User: What surface does this minibinder cover on its target, bacterial ribosomal protein uL22?

Target: MAKAVARFIRTSPYRLRKVADLVRGKEVDEAEDILLLMPQRGARYLRKAIQSASANAENNDNLSREELYVSRVVVDEGPTLKRFWPRGRGRADTLLKRTCHITVEVEER

Starting binder: SQEEREREFRREFRAYMERMERIMKRLLPNLTPEEFEMIFKISWEFTEEEMREAGLDSEELFEEIKEEHQELKEKMKAKYEEVQRRKRQ

The predicted pose of the binder on its target:
Amino acid sequence: MAKAVARFIRTSPYRLRKVADLVRGKEVDEAEDILLLMPQRGARYLRKAIQSASANAENNDNLSREELYVSRVVVDEGPTLKRFWPRGRGRADTLLKRTCHITVEVEER
Amino acid sequence: SQEEREREFRREFRAYMERMERIMKRLLPNLTPEEFEMIFKISWEFTEEEMREAGLDSEELFEEIKEEHQELKEKMKAKYEEVQRRKRQ
Repeated sequence: MAKAVARFIRTSPYRLRKVADLVRGKEVDEAEDILLLMPQRGARYLRKAIQSASANAENNDNLSREELYVSRVVVDEGPTLKRFWPRGRGRADTLLKRTCHITVEVEER
Repeated sequence: SQEEREREFRREFRAYMERMERIMKRLLPNLTPEEFEMIFKISWEFTEEEMREAGLDSEELFEEIKEEHQELKEKMKAKYEEVQRRKRQ
């Protein structure tokens, strides 16, 4: 089992969980193909996390990439960031920007 | 300009659809029907959000993009059903 974590990703946990569900259980090459269909920021970070976990498995456990599958993907809610946007006449809008954290584990099949 | 932004979006969207077709053909043998549907749902949600964030609010553009996206989905669904039928043989 090899692991990678990415934190403070500027995307909605809800949207990223849908993507995570698609790649959970897939061979790492298939997971990367699925994520290439999805040009969202969260999907790019998830793909990079899978690549990092796969590299860890190859380097530390002497496993080949063809033997690896995505065994676990966890998307946790991160802090919500506040942005203030002036609207004129002394009024301002608050924009809420959600973040998330991802954990990816790969294992030998 | 608005026209320039729309022209650039169309170009990028068509490139995205071509890429999606290429990759989907590789994925089709290993997808469940539910996964197939979810991939296209997520893809459309992304496309719709990109248009809104870019301020592209032309009804004509929206319908054009929607039709092109749906046409690819229908094309890939036909191929998916063919691939699944061959696996049963």

Model: It covers a largely helical patch where the target's Val19, Leu22, Ile34, Leu36, Leu37, Met38 and Pro39 offer nonpolar surface. Arg15, Lys18 and Lys26 add positive charge, and Glu30 and Asp33 negative. All structures and outcomes here are computed, not measured, with each swap's effect inferred from how a model rates the predicted interface.

User: With the starting binder as the baseline, what does I23V+E35D+F46L do?

Model: Ile23 lies against the target's Asp33, Leu36 and Leu37, Glu35 touches Leu22 and pairs with Lys26, and Phe46 covers Pro39 and Gln40. Computed binding goes down. Val23 keeps its partners, Asp35 loses Leu22, and Leu46 adds Arg15 and Met38. The smaller side chains may fit less snugly.

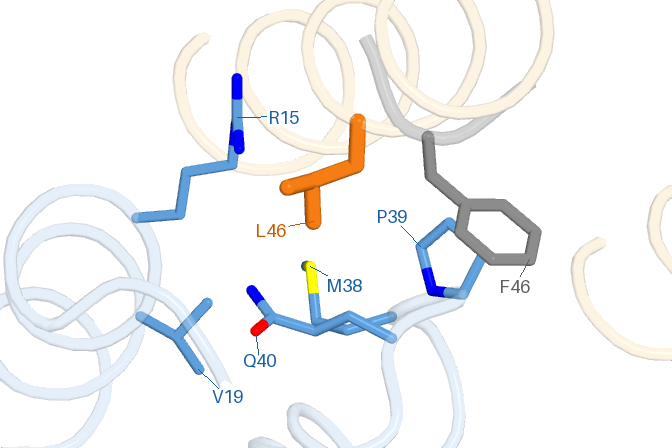
F46L beside Arg15, Met38, Pro39 and Gln40, with the old side chain gray, the new one orange and target residues blue. The close-ups each come from a single predicted structure, whose polar contacts are dashed; the discussion ignores those that don't recur across predictions.

User: What about Y16I+I39V?

Model: Tyr16, in the binder's first helix, hydrogen-bonds to the target's Leu37 backbone and touches Pro39. Ile39, in the second, meets Leu22, Leu37 and Met38. Computed binding goes down sharply. Ile16 has no hydroxyl for that bond and Val39 reaches only Leu22, so either could be responsible.

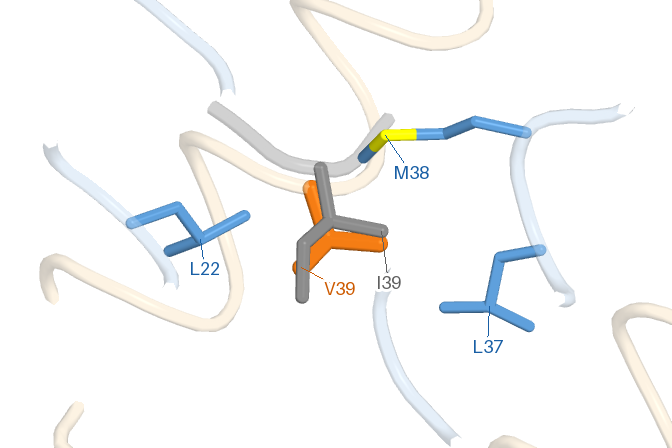
I39V near the target's Leu22, Leu37 and Met38.

User: And I23V+F46L+I65L?

Model: Ile23 and Phe46 sit as before, and Ile65, in the third helix, has no steady target contact. Here computed binding goes down. Val23 loses the target's Leu36, while Leu46 gains Met38. Both designs containing I23V+F46L fall, which implicates that pair without separating its members.

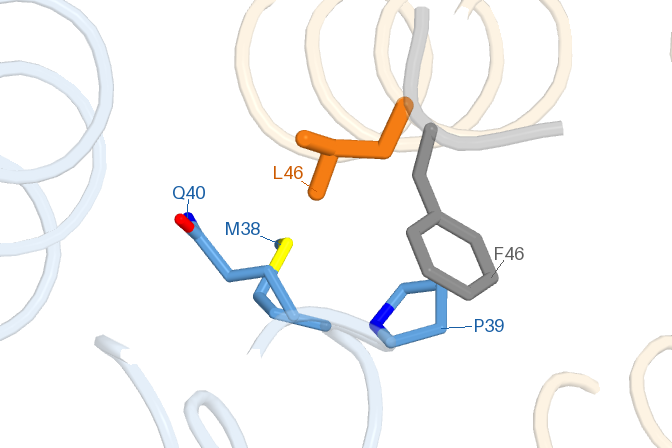
F46L near the target's Met38, Pro39 and Gln40.

User: How does S43A+F62L fare?

Model: Neither Ser43, in the second helix, nor Phe62, in the third, steadily touches the target. Computed binding goes up, making this the baseline. Ala43 grazes the target's Leu37, Met38 and Pro39, Phe46 gains Arg15 and Val19, and Leu27 gains Glu30. Alanine favors helices and suits nonpolar neighbors, though Leu62 might contribute by adjusting the binder's own packing.

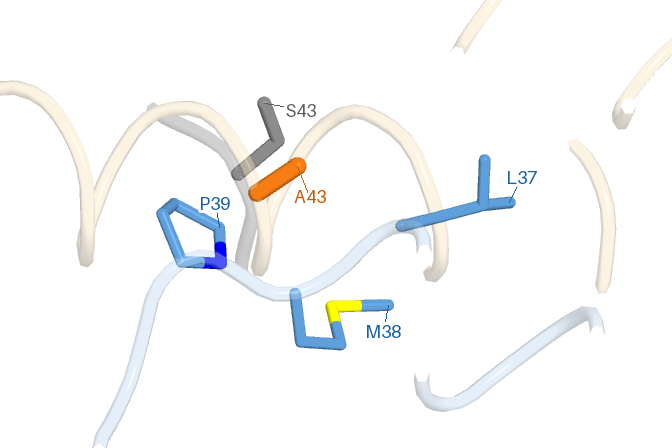
S43A near the target's Leu37, Met38 and Pro39.

User: What happens with L27N+K41E+E49W?

Model: Leu27 rests on the target's Glu30, Asp33 and Ile34, Lys41 has no steady partner, and Glu49 forms a salt bridge with Arg15. Computed binding goes far down. Asn27 hydrogen-bonds to Asp33 but leaves Glu30 and Ile34, and neither Glu41 nor Trp49 engages. Lost nonpolar packing is one plausible cause.

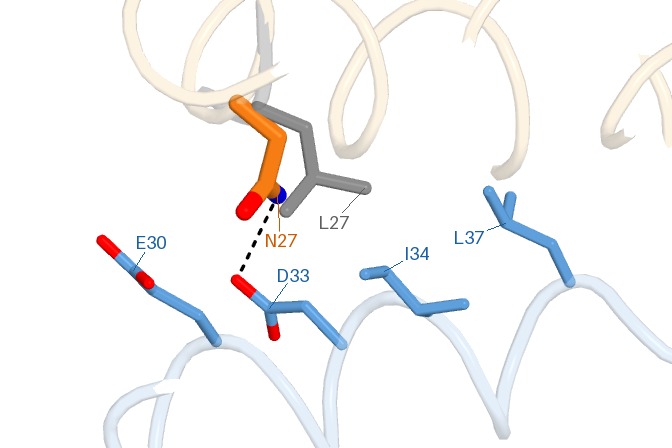
L27N near the target's Glu30, Asp33, Ile34 and Leu37.

User: And L27Y+I39L?

Model: Leu27 has those same partners, and Ile39 now meets the target's Leu22 and Met38. The pair sends computed binding steeply down. Tyr27 hydrogen-bonds to Asp33 but misses Ile34, Leu39 trades Leu22 for Leu37, and the binder's Asn30 loses Glu30. The ring may crowd the neighboring binder loop.

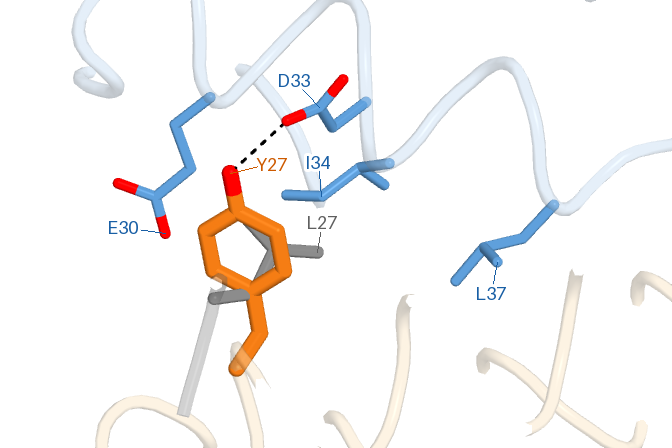
L27Y near the target's Glu30, Asp33, Ile34 and Leu37.

User: What does E35M+E49Q+E50L do?

Model: Glu35 pairs with the target's Lys26 and Glu49 with Arg15, while Glu50 brushes Pro39. Computed binding holds about level, and the baseline stays. Met35 lies against Leu22, Gln49 hydrogen-bonds to Arg15, and Leu50 still brushes Pro39. These contacts may offset the lost salt bridges, which often contribute little when exposed to water.

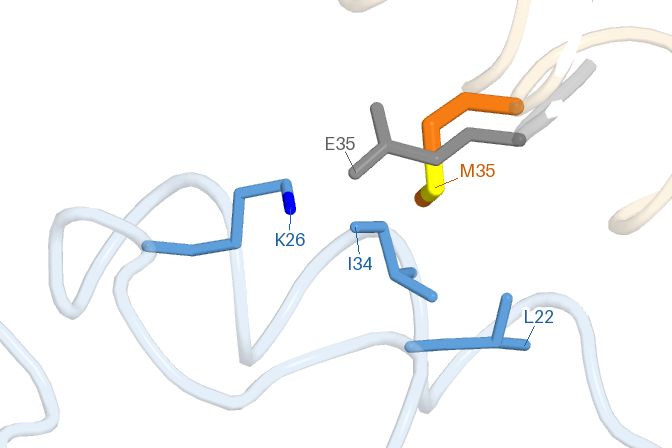
E35M near the target's Leu22, Lys26 and Ile34.

User: How about R26N+L27A+T47S?

Model: Arg26 forms a salt bridge with the target's Asp33, Leu27 spans Glu30, Asp33 and Ile34, and Thr47 skims Pro39. Computed binding goes down a long way. None of the replacements keeps a steady contact, so the end of the first helix probably loses its hold.

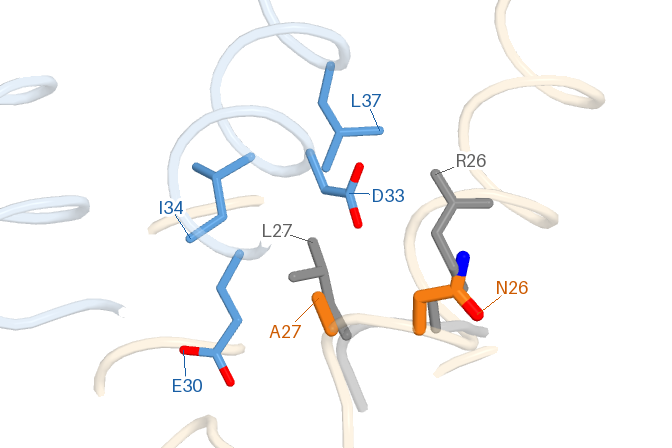
L27A and R26N near the target's Glu30, Asp33, Ile34 and Leu37.

User: And R26Y+N30E+I42V?

Model: Arg26 pairs with the target's Asp33, the loop residue Asn30 hydrogen-bonds to Glu30 and Lys26, and Ile42 touches Lys18, Leu22 and Met38. Again computed binding goes down sharply. Tyr26 finds no partner, and Val42 exchanges Leu22 for Val19. The binder's new Glu30 sits close to the target's Glu30, where repulsion is likely.

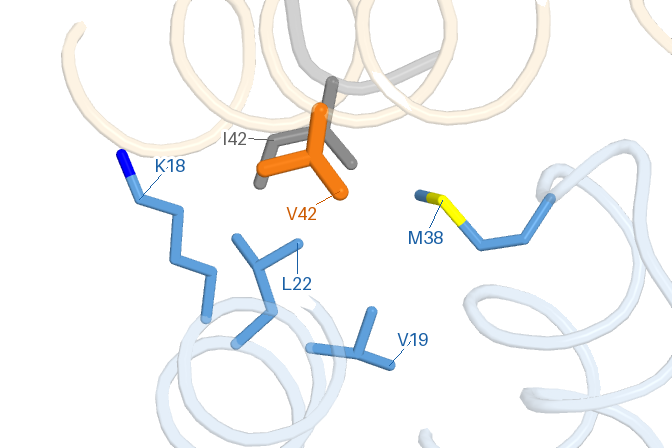
I42V near the target's Lys18, Val19, Leu22 and Met38.

User: What comes of I23Y+E45L+E49F?

Model: Ile23 contacts the target's Asp33, Leu36 and Leu37, Glu45 pairs with Lys18, and Glu49 with Arg15. Computed binding goes far down. Leu45 and Phe49 lie against Arg15 without salt bridges, Tyr23 only grazes Leu37, and Tyr16 loses its hydrogen bond. The ring at 23 may displace the first helix.

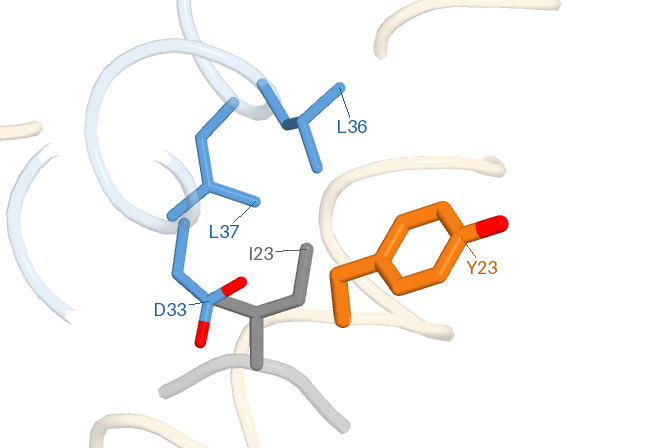
I23Y near the target's Asp33, Leu36 and Leu37.

User: What about I42V+E49G+E50N?

Model: Ile42 touches the target's Lys18, Leu22 and Met38, Glu49 pairs with Arg15, and Glu50 skims Pro39. Computed binding goes up, and this design becomes the baseline. Val42 keeps Leu22 and Met38, Gly49 leaves Arg15, Asn50 hydrogen-bonds to the Pro39 backbone, and Ala43 settles onto Met38. Smaller side chains may let the helix sit closer. I42V appearing here suggests that its companions drove the earlier drop.

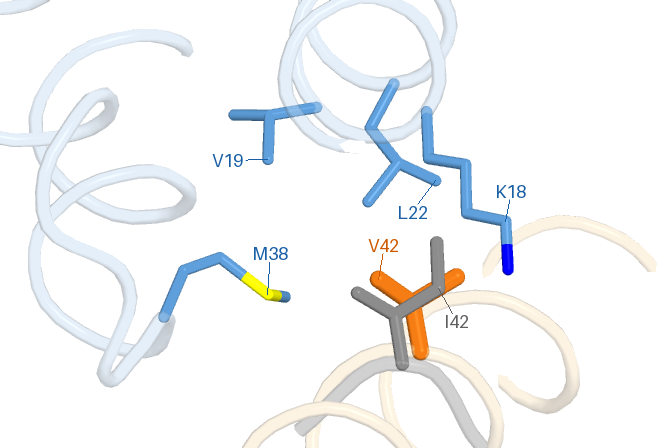
I42V near the target's Lys18, Val19, Leu22 and Met38.

User: And R5K+E53D?

Model: Arg5 has no steady target contact, and Glu53 just reaches the target's Arg15. Computed binding is essentially unchanged, so the baseline stands. Neither replacement engages, and both keep their charge, probably leaving little to alter.

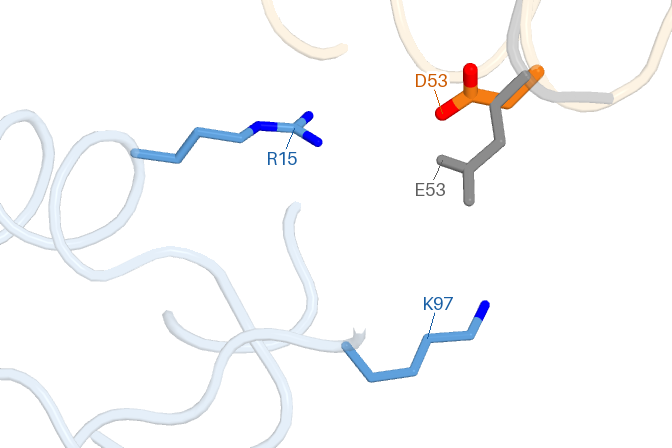
E53D with the target's Arg15 and Lys97.

User: How does L27M+L31F+E53N fare?

Model: Leu27 covers the target's Glu30, Asp33 and Ile34, the loop's Leu31 grazes Lys26, and Glu53 grazes Arg15. Computed binding goes down. Met27 keeps the same partners, Phe31 reaches Ile34, and Asn53 has none. The binder's Asn30 loses its backbone hydrogen bond to Lys26, perhaps because the added bulk shifts the loop.

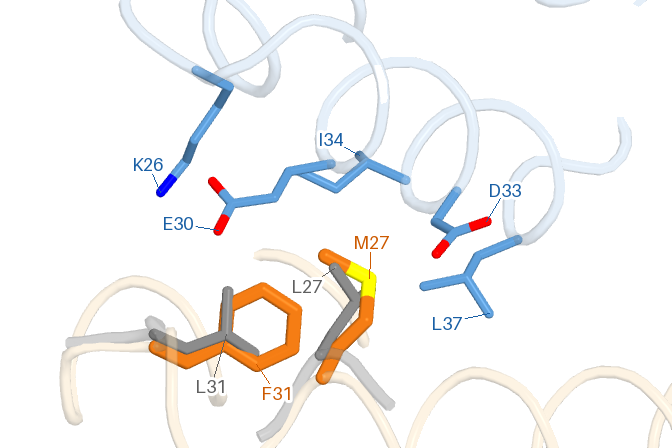
L27M and L31F near the target's Lys26, Glu30, Asp33 and Ile34.

User: What does E35Y+E45V do?

Model: Glu35 and Glu45 form salt bridges with the target's Lys26 and Lys18, respectively. Computed binding goes down steeply. Val45 has no partner. Tyr35 hydrogen-bonds to the Leu22 backbone and touches Lys26 and Ile34, while Leu27 loses Glu30 and Ile34. Since methionine was tolerated at 35, the ring's bulk or the lost Lys18 pairing seems the likelier cause.

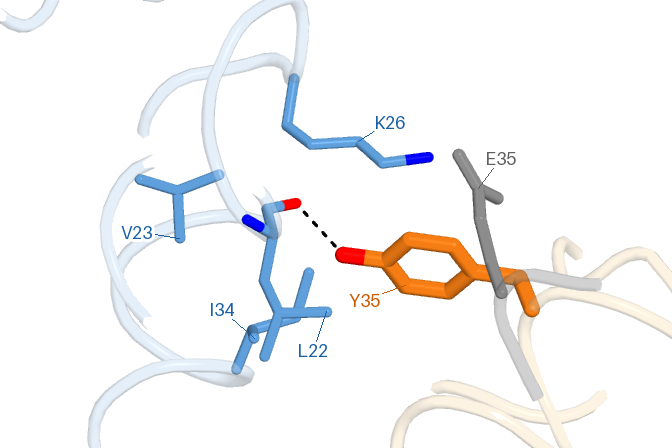
E35Y near the target's Leu22, Val23, Lys26 and Ile34.

User: And L27Y+F46T?

Model: Leu27 sits as before, and Phe46 spans the target's Arg15, Val19, Met38, Pro39 and Gln40. Together they take computed binding far down. Tyr27 again bonds to Asp33 and misses Ile34, and the binder's Asn30 loses its contacts. Thr46 hydrogen-bonds to Gln40 but otherwise keeps only Pro39. The new polar bonds apparently cannot replace the packing.

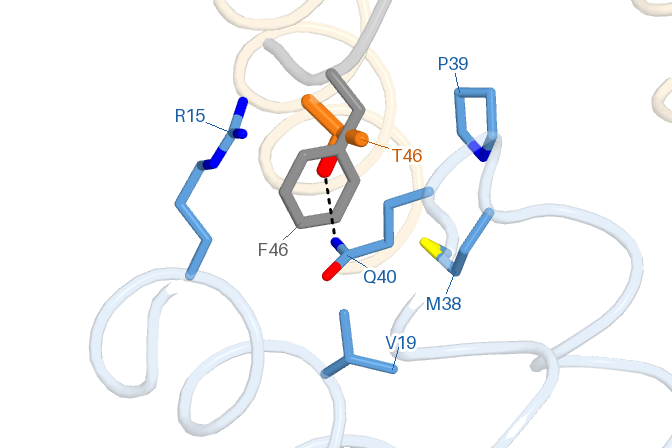
F46T near the target's Arg15, Val19, Met38, Pro39 and Gln40.

User: What happens with E35Q+V42G?

Model: Glu35 pairs with the target's Lys26, and Val42 rests on Leu22 and Met38. Computed binding goes down sharply, and the predicted placement is too uncertain to read contacts from. Glycine removes a nonpolar side chain and may loosen the helix, though Gln35 could share the blame.

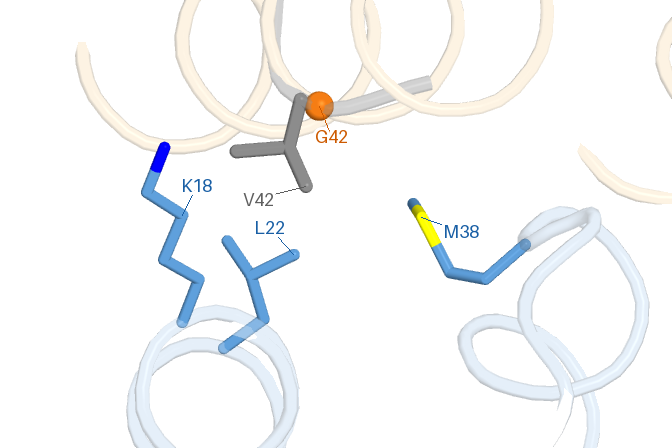
V42G laid onto the baseline's pose, near the target's Lys18, Leu22 and Met38.

User: And E8R+E53D?

Model: Glu8 has no steady target contact, and Glu53 brushes the target's Arg15. Computed binding stays about the same, as does the baseline. Asp53 still brushes Arg15, and Arg8 has no partner, so the charge reversal is probably too remote to matter.

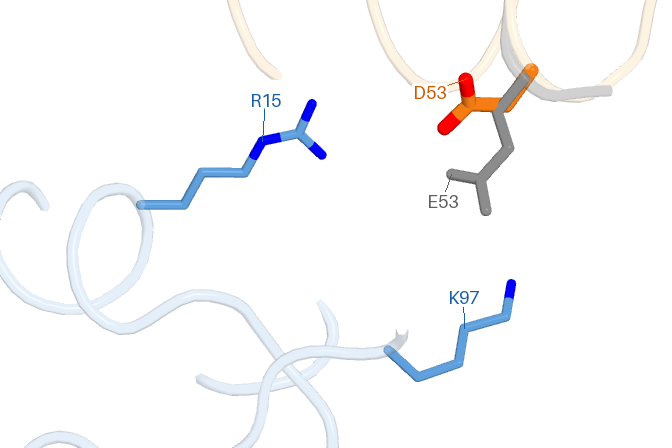
E53D with the target's Arg15 and Lys97.

User: Which design is best overall?

Model: The one carrying S43A+F62L and I42V+E49G+E50N. Its computed binding is far above the start's, and its interface is confidently predicted.

Final binder: SQEEREREFRREFRAYMERMERIMKRLLPNLTPEEFEMIFKVAWEFTEGNMREAGLDSEELLEEIKEEHQELKEKMKAKYEEVQRRKRQ

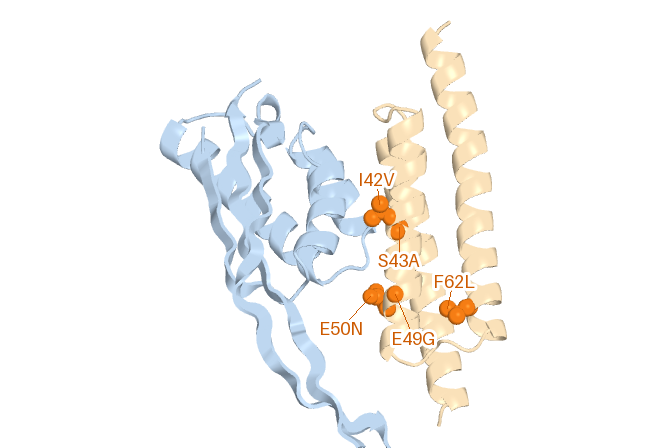
The final complex, with the target pale blue, the binder pale orange and side chains that differ from the start as orange spheres.

User: What does this target want from a binder?

Model: The predictions favor close nonpolar packing, although grouped swaps leave individual contributions uncertain. On the first helix, that means Met20, Ile23 and Met24 around the target's Leu37, and Leu27 on Ile34, with Tyr16 bonding to the Leu37 backbone. On the second, it means Met38 and Val42 on the target's Leu22, Ile39 and a small Ala43 on its Met38, and Phe46's broad ring reaching from Val19 to Pro39.

Around these, they favor Arg26 facing the target's Asp33, Asn30 facing Glu30, Glu45 facing Lys18 and Asn50 at the Pro39 backbone. The salt bridges from binder positions 35 and 49 look dispensable. They disfavor tyrosine at 23, 27 or 35, an acid at 30, glycine at 42, and trading the packing at 27 or 46 for a hydrogen bond.